# Recognizing the surface of PaaD with a minibinder

The surface covered by the binder on PaaD, a phenylacetic acid degradation protein from Micromonosporaceae, brings together an N-terminal loop, the end of a helix, the turn that follows it and neighbouring strands. It presents aliphatic and aromatic side chains among polar groups. The binder is a helical protein of 66 residues.

Target sequence: MTAVVDPTCEALGIELEQVGAGRARLRMPATAQMANLHGTVHGGYLFLLADAAFAYACNSQGALAVAHSAQISFLRAAAVGDQLVAEAVQVERHGRSGVYDVTVTRHTGEVIAVFRGNTIFFATSS

Starting binder sequence: HLTLEEEAREVFGENADRAIRFVREVHARQGFDYSDAKAIRVFELARELQVYSAPHLVALINEVNN

A model of the two together, with the target as the first chain:
Amino acid sequence: MTAVVDPTCEALGIELEQVGAGRARLRMPATAQMANLHGTVHGGYLFLLADAAFAYACNSQGALAVAHSAQISFLRAAAVGDQLVAEAVQVERHGRSGVYDVTVTRHTGEVIAVFRGNTIFFATSS
Amino acid sequence: HLTLEEEAREVFGENADRAIRFVREVHARQGFDYSDAKAIRVFELARELQVYSAPHLVALINEVNN
């Protein structure tokens, strides 16, 4: 597993498990600093994890990508102690546009959130 | 004529060693042959294009190896 270099991801314990071919898988432990007083992980951390997986997936094929828009649906609460996995996959790439789906699951298999991101790609050689 | 460490420091400052390790690890995970020359080229491109995030480094690694 590869530790991410970005300070925010490093501070949250996000690890890069797989990246390439329009896919990425990241893991993040749910810690007390991420949760409310009842131990429920704030949705912003789930968005951040999914967004990071999206960013790696869309940049995994040689062209530079930036996010255009994204949306998340929160399906289940995550709790302190959960091992959260975000898996991003390319849905479609056409011209300068790309669509990626991210599923956030906890270690035991339940789907916590689903995310869709839309990218714009830029050429690196001009 | 910058060395690998000098080039990484120009782009990432105190994060240079982590950036070098990340470039090596991504090469290994993607099955690319690593060399310091490739890593130098990645950092030169990062500086020229002014892209500095870890996902953007993955894009540049793929560009250099394709």

None of these binders has been made or assayed, so all structures and binding outcomes are computed predictions. Each round alters the working design, the best so far, and a variant that scores above it is predicted to be the better binder.

## Round 1: S53G

The S53G variant scores below the starting design and is set aside. The binder's Ser53 lies in a loop and only grazes target Asp6, as does glycine. Nearby, binder His56 loses its hydrogen bond to the backbone of target Ala65. Glycine may loosen the loop leading into helix 4.

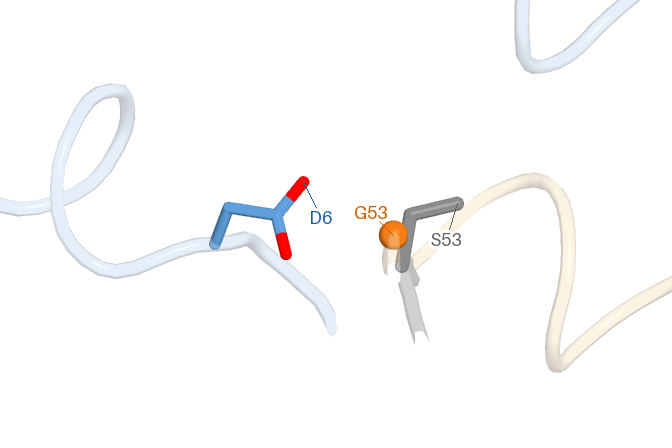
S53G beside target Asp6, with the old side chain in gray, the new residue in orange and the target in blue. In every panel, a dashed line is a polar contact in that particular model; the description keeps to bonds found in a majority of the models.

## Round 2: E63R

E63R scores above the working design and is carried forward. In binder helix 4, Glu63 hydrogen-bonds to target Thr124. Arginine instead rests against that threonine and bonds to the backbone of target Gly62. Binder Ala59 and Asn62 also gain contacts along the target's Ser60–Gly62 turn, although binder Phe22 leaves target Thr2 and binder Leu49 leaves Thr124. A long hydrogen-bond donor plausibly suits the turn's carbonyls better than a carboxylate does.

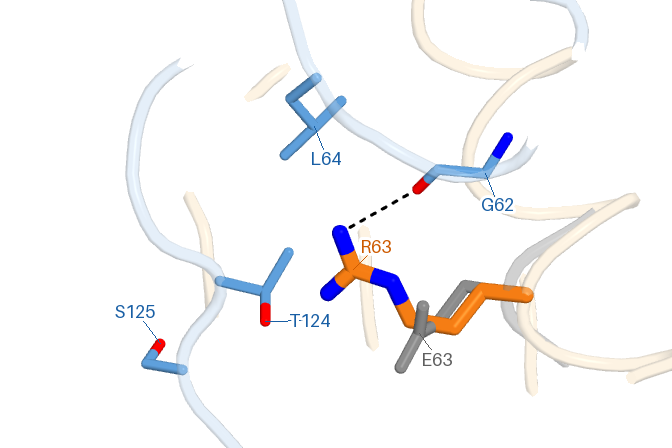
E63R with target Gly62, Leu64, Thr124 and Ser125.

## Round 3: E25Y

With E25Y, the binder scores above the working design, and the tyrosine stays. Glu25, in binder helix 2, lies against target Thr2. Tyrosine contacts target Met1 and Ala3 and hydrogen-bonds to the backbone of target Leu16. The benefit probably comes from pairing a broad ring for packing with a hydroxyl that reaches the strand.

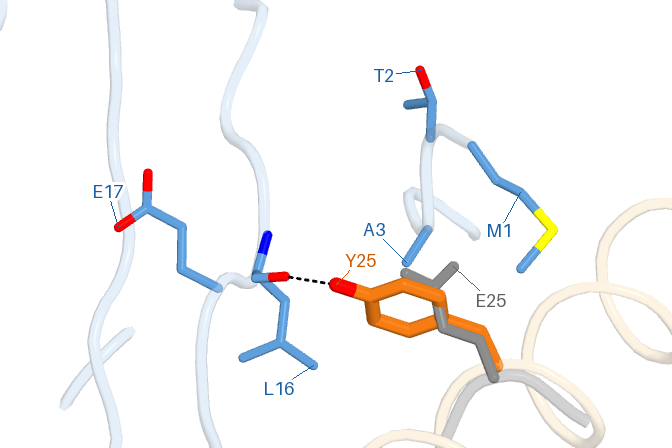
E25Y with target Met1, Thr2, Ala3 and Leu16.

## Round 4: N62L

N62L scores below the working design and is dropped. Asn62, in binder helix 4, bonds to the backbone of target Ser60 and touches Gln61. Leucine lies along target Ser60, Gln61 and Gly62 without a hydrogen bond. A purely nonpolar side chain may be a poor cover for this polar turn.

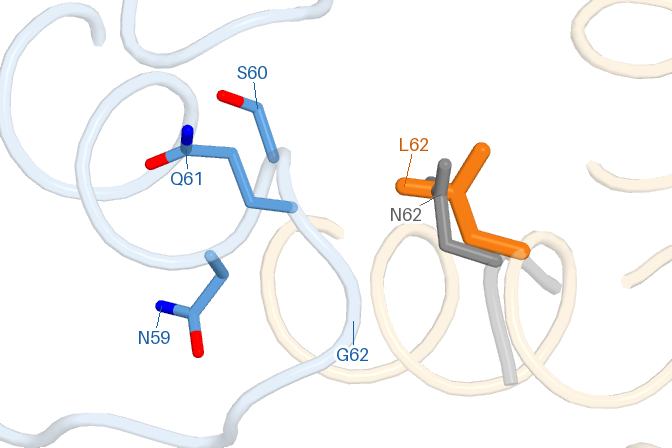
N62L with target Asn59, Ser60, Gln61 and Gly62.

## Round 5: P55F

The substitution P55F scores far below the working design, so proline remains. Early in binder helix 4, Pro55 nestles against target Ala55, Tyr56 and Asn59. Phenylalanine meets the same residues, but binder Gln30 loses its bond to the backbone of target Val19. The bulkier ring may disturb how the binder is seated.

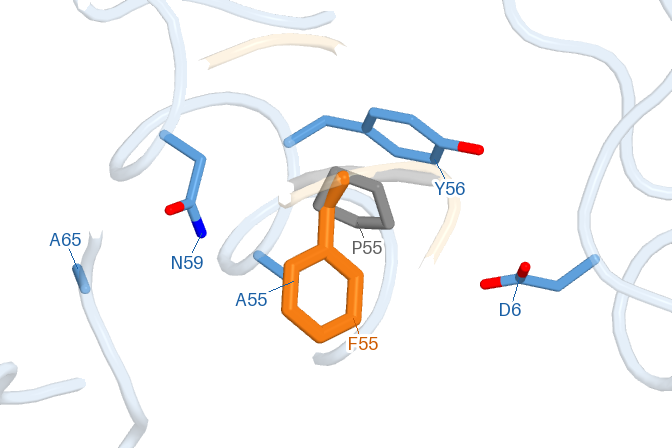
P55F with target Ala55, Tyr56 and Asn59.

## Round 6: L49Y and L60E

Together, L49Y and L60E score far below the working design, and neither is kept. Beforehand, Leu49 in binder helix 3 brushes target Leu64, and Leu60 in helix 4 rests against it. The variant cannot be placed reliably on the target, so its contacts are unknown. Replacing these leucines could upset the binder's own packing, but their effects cannot be separated.

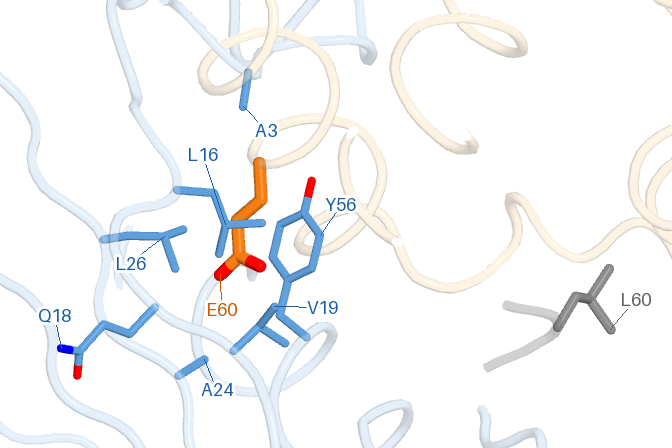
L60E, with the variant overlaid on the earlier design's pose and target Leu16, Val19 and Tyr56 among the residues drawn.

## Round 7: F22M

F22M scores below the working design and is discarded. From binder helix 2, Phe22 spans target Val5, Leu16 and Tyr56, whereas methionine reaches only target Val4. Binder Arg18 and Ala54 pick up contacts with target Pro7 and Val5, respectively. These apparently do not make up for a ring that bridges separate parts of the hydrophobic surface.

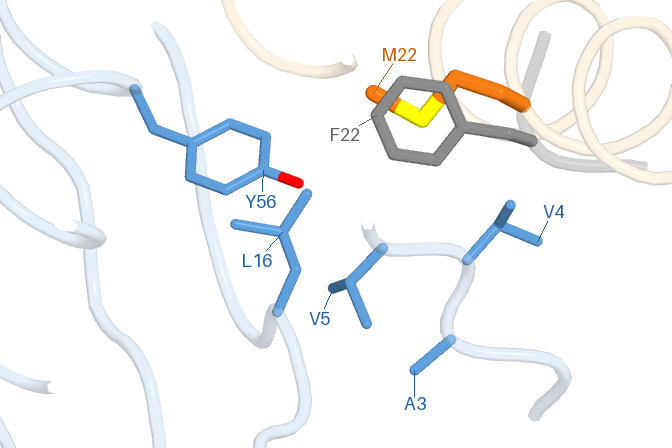
F22M with target Val4, Val5, Leu16 and Tyr56.

## Round 8: R29I

The R29I variant scores above the working design and replaces it. Arg29, in binder helix 2, hydrogen-bonds to the backbone of target Glu17. Isoleucine trades that bond for packing against target Leu16, Gln18 and Val19, while binder Arg18 gains contact with target Val5. Covering the strand's nonpolar side chains seems to be worth more than the polar link.

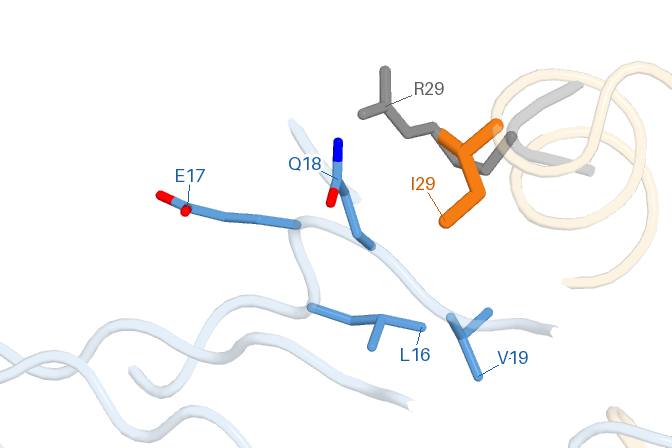
R29I with target Leu16, Glu17, Gln18 and Val19.

## Round 9: L60P

L60P scores far below the working design and goes no further. Binder Leu60 now makes only glancing contact with target Leu64, yet the proline variant has no dependable bound arrangement. Proline lacks the amide hydrogen needed within a helix, so distortion of helix 4 is a likely cause.

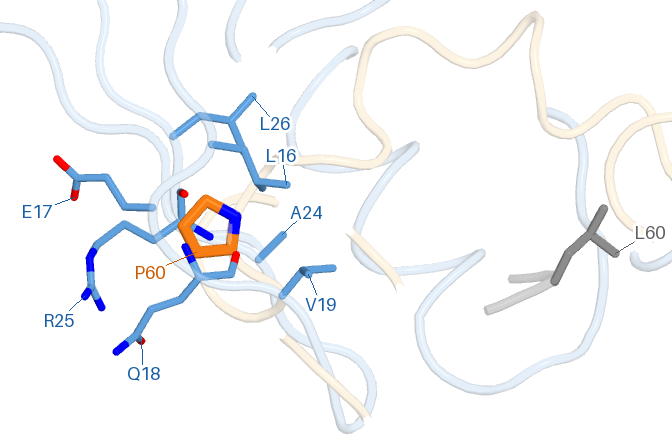
L60P overlaid on the earlier design's pose, with target Leu16 to Val19 and Ala24 to Leu26.

## Round 10: E14K

E14K scores about level with the working design, which keeps its glutamate. Neither residue at this binder loop position holds a lasting contact with the target, consistent with a charge reversal that matters little.

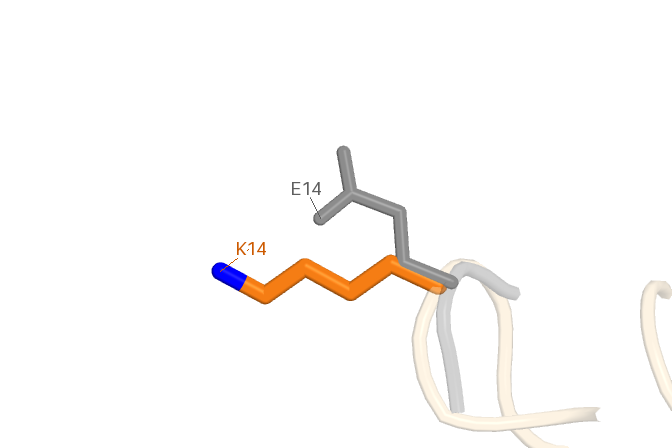
E14K, with no target residue near enough to be drawn.

## Round 11: A59E and R63Y

The pair A59E and R63Y scores far below the working design and is rejected. In binder helix 4, Ala59 fits against target Asn59, Gly62 and Leu64 and shares a main-chain hydrogen bond with that asparagine. Glutamate loses this bond while forming others to target Gln61, Gly62 and Ser125.

Binder Tyr63 gives up arginine's bond to target Gly62 and lies against Ser125 and Ser126, and binder Ile29 parts from target Gln18 and Val19. The new contacts may come at the cost of a close overall fit, though neither substitution can be blamed alone.

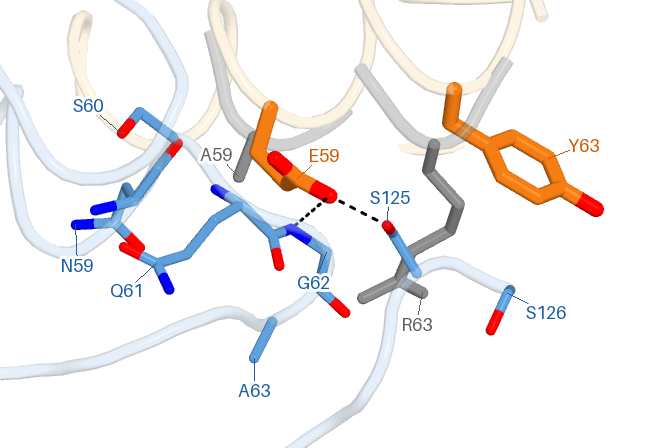
A59E and R63Y with target Asn59 to Ala63, Ser125 and Ser126.

## Round 12: N15V and Q30M

Combining N15V with Q30M gives a variant that scores above the working design, and both are retained. Binder loop position 15 has no persistent target contact before or after. In helix 2, methionine touches target Val19 as glutamine does, and may be a better partner for its nonpolar side chain. Binder Asn62 and Arg63 also add contacts with target Gly62. Which substitution brings the gain is unresolved.

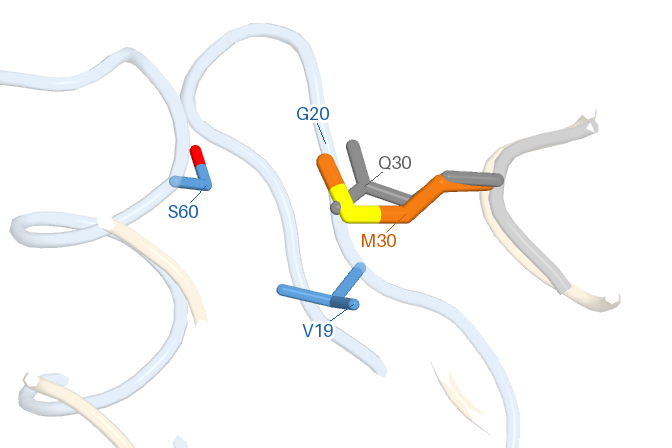
Q30M with target Val19, Gly20 and Ser60.

## Round 13: A54V and V58K

With A54V and V58K, the binder scores far below the working design, and both are dropped. In binder helix 4, Ala54 bonds through its backbone to target Asp6 and touches Tyr56, while binder Val58 covers target Val19 and Tyr56. The variant's position on the target is uncertain. Crowding by valine or burial of lysine's charge could each be responsible.

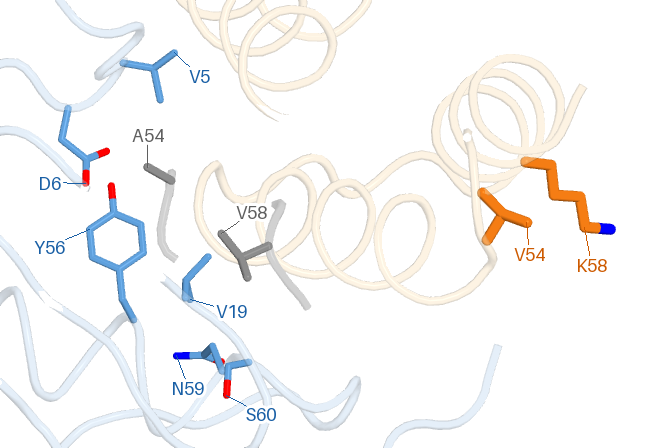
A54V and V58K overlaid on the earlier design's pose, with target Asp6, Val19 and Tyr56.

## Round 14: H56L and L60V

H56L and L60V jointly score below the working design and are not adopted. Both lie in binder helix 4. Leu56 preserves histidine's contact with target Leu64 but cannot supply its hydrogen bond to the Ala65 backbone, and Val60 loses the former leucine's faint touch on Leu64. Binder Pro55 also leaves target Asn59, and binder Ala59 leaves Leu64. The missing bond may contribute, although the pair does not isolate it.

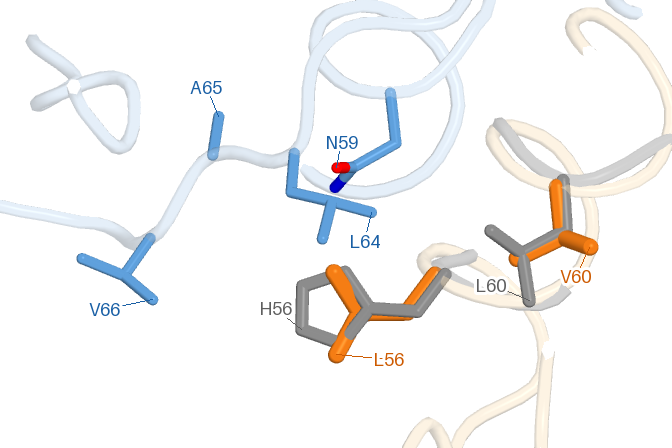
H56L and L60V with target Asn59, Leu64, Ala65 and Val66.

## Round 15: N62K

N62K scores on a par with the working design, so asparagine stays. Binder Lys62 still lies against target Gln61 and Gly62 but lacks asparagine's bonds to the Ser60 and Gly62 backbone. Those bonds therefore look dispensable. Since leucine fares worse here, polarity may be what this position needs.

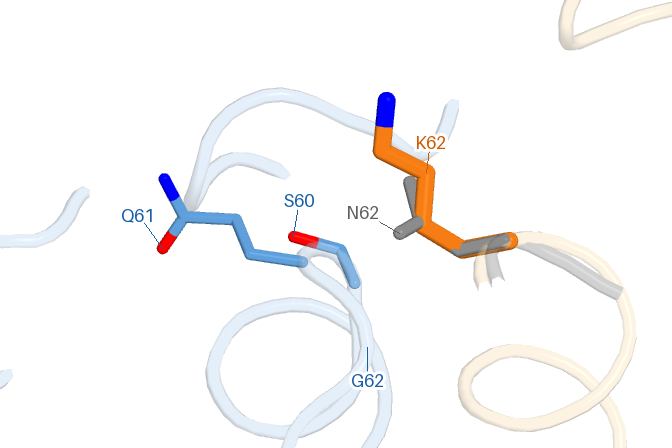
N62K with target Ser60, Gln61 and Gly62.

## Round 16: A59R

A59R scores far below the working design and is set aside. Binder Arg59 keeps alanine's contacts, including the main-chain bond to target Asn59, and adds target Ala63. However, binder Phe22, Tyr25 and His56 lose contact with target Val5, Ala3 and Leu64, respectively. A large side chain where the backbones meet probably displaces other parts of the interface.

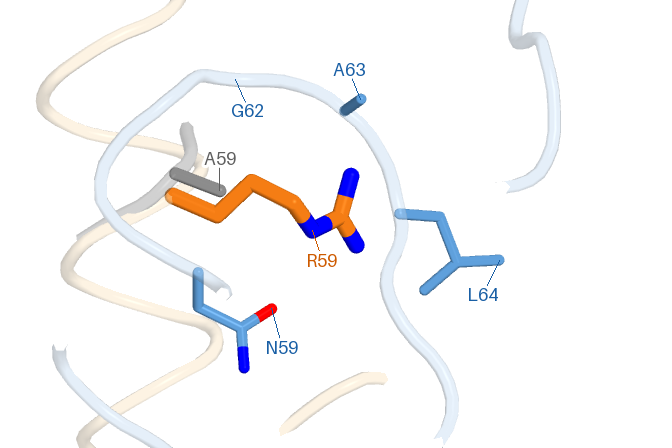
A59R with target Asn59, Gly62, Ala63 and Leu64.

## Round 17: P55L

The P55L variant scores far below the working design and is discarded. Binder Leu55 touches target Ala55 and Tyr56 but loses proline's contact with Asn59, and binder Ala59 separates from target Leu64. Together with the phenylalanine result, this suggests that proline's compact, rigid shape matters more than hydrophobicity alone.

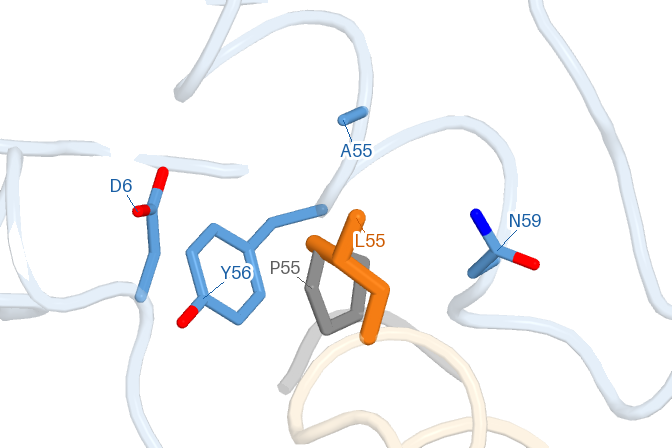
P55L with target Asp6, Ala55, Tyr56 and Asn59.

## Round 18: R18N

R18N scores about the same as the working design, and arginine is kept. In binder helix 2, Arg18 forms a salt bridge with target Glu10, whereas asparagine bonds to the backbone of target Val4. Either the new bond compensates or the salt bridge contributes little.

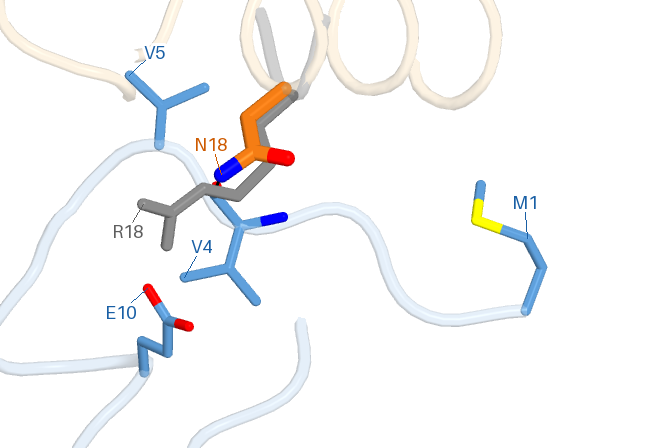
R18N with target Met1, Val4, Val5 and Glu10.

## Round 19: A59G

With A59G, the binder scores roughly level with the working design, which is left unchanged. Binder Gly59 sheds alanine's packing against target Asn59, Gly62 and Leu64 but preserves the main-chain bond to Asn59. Elsewhere, binder His56 and Val58 gain contacts with target Phe122 and Ser60, respectively. Small size appears to count for more here than the methyl group's packing.

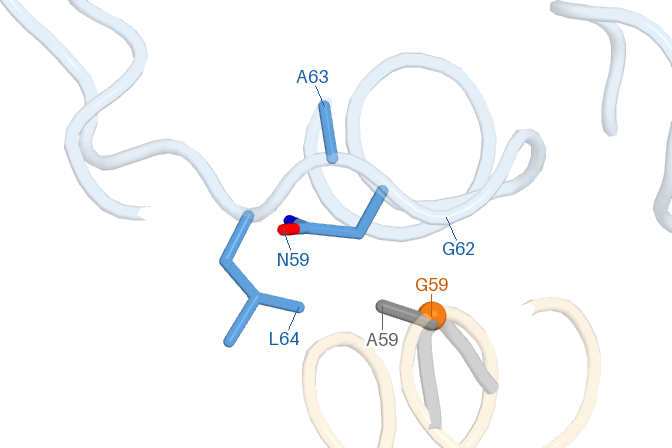
A59G with target Asn59, Gly62, Ala63 and Leu64.

## The resulting design

The best design overall comes from round 12 and carries N15V, E25Y, R29I, Q30M and E63R. It scores far above the starting design, and its interface is predicted with confidence.

Final binder sequence: HLTLEEEAREVFGEVADRAIRFVRYVHAIMGFDYSDAKAIRVFELARELQVYSAPHLVALINRVNN

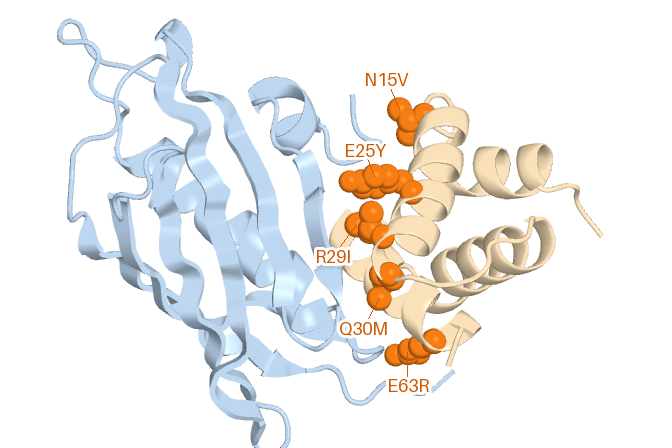
The final complex, with the target in pale blue, the binder in pale orange and side chains that differ from the start as orange spheres.

## What PaaD wants from a binder

On binder helix 2, the predictions favor aromatic and aliphatic side chains. Phe22 bridges the target's N-terminal loop and Tyr56, Tyr25 combines packing with a bond to the backbone of target Leu16, and Ile29 covers the strand around target Val19. Binder Met30 joins this patch, though its benefit is seen only alongside N15V.

On binder helix 4, they favor compact residues against the target's helix: proline at 55 and alanine or glycine at 59. Binder Ala54, His56, Val58 and Leu60 are also worth preserving, on evidence mostly from paired substitutions. Facing the target's Ser60–Gly62 turn, the preference is for a polar residue at binder position 62 and arginine at 63.

The predictions disfavor bulk at binder positions 55 and 59, proline at 60, glycine at 53, leucine at 62 and methionine in place of the ring at 22. Extra local contacts are not expected to strengthen binding when they unsettle the fit elsewhere.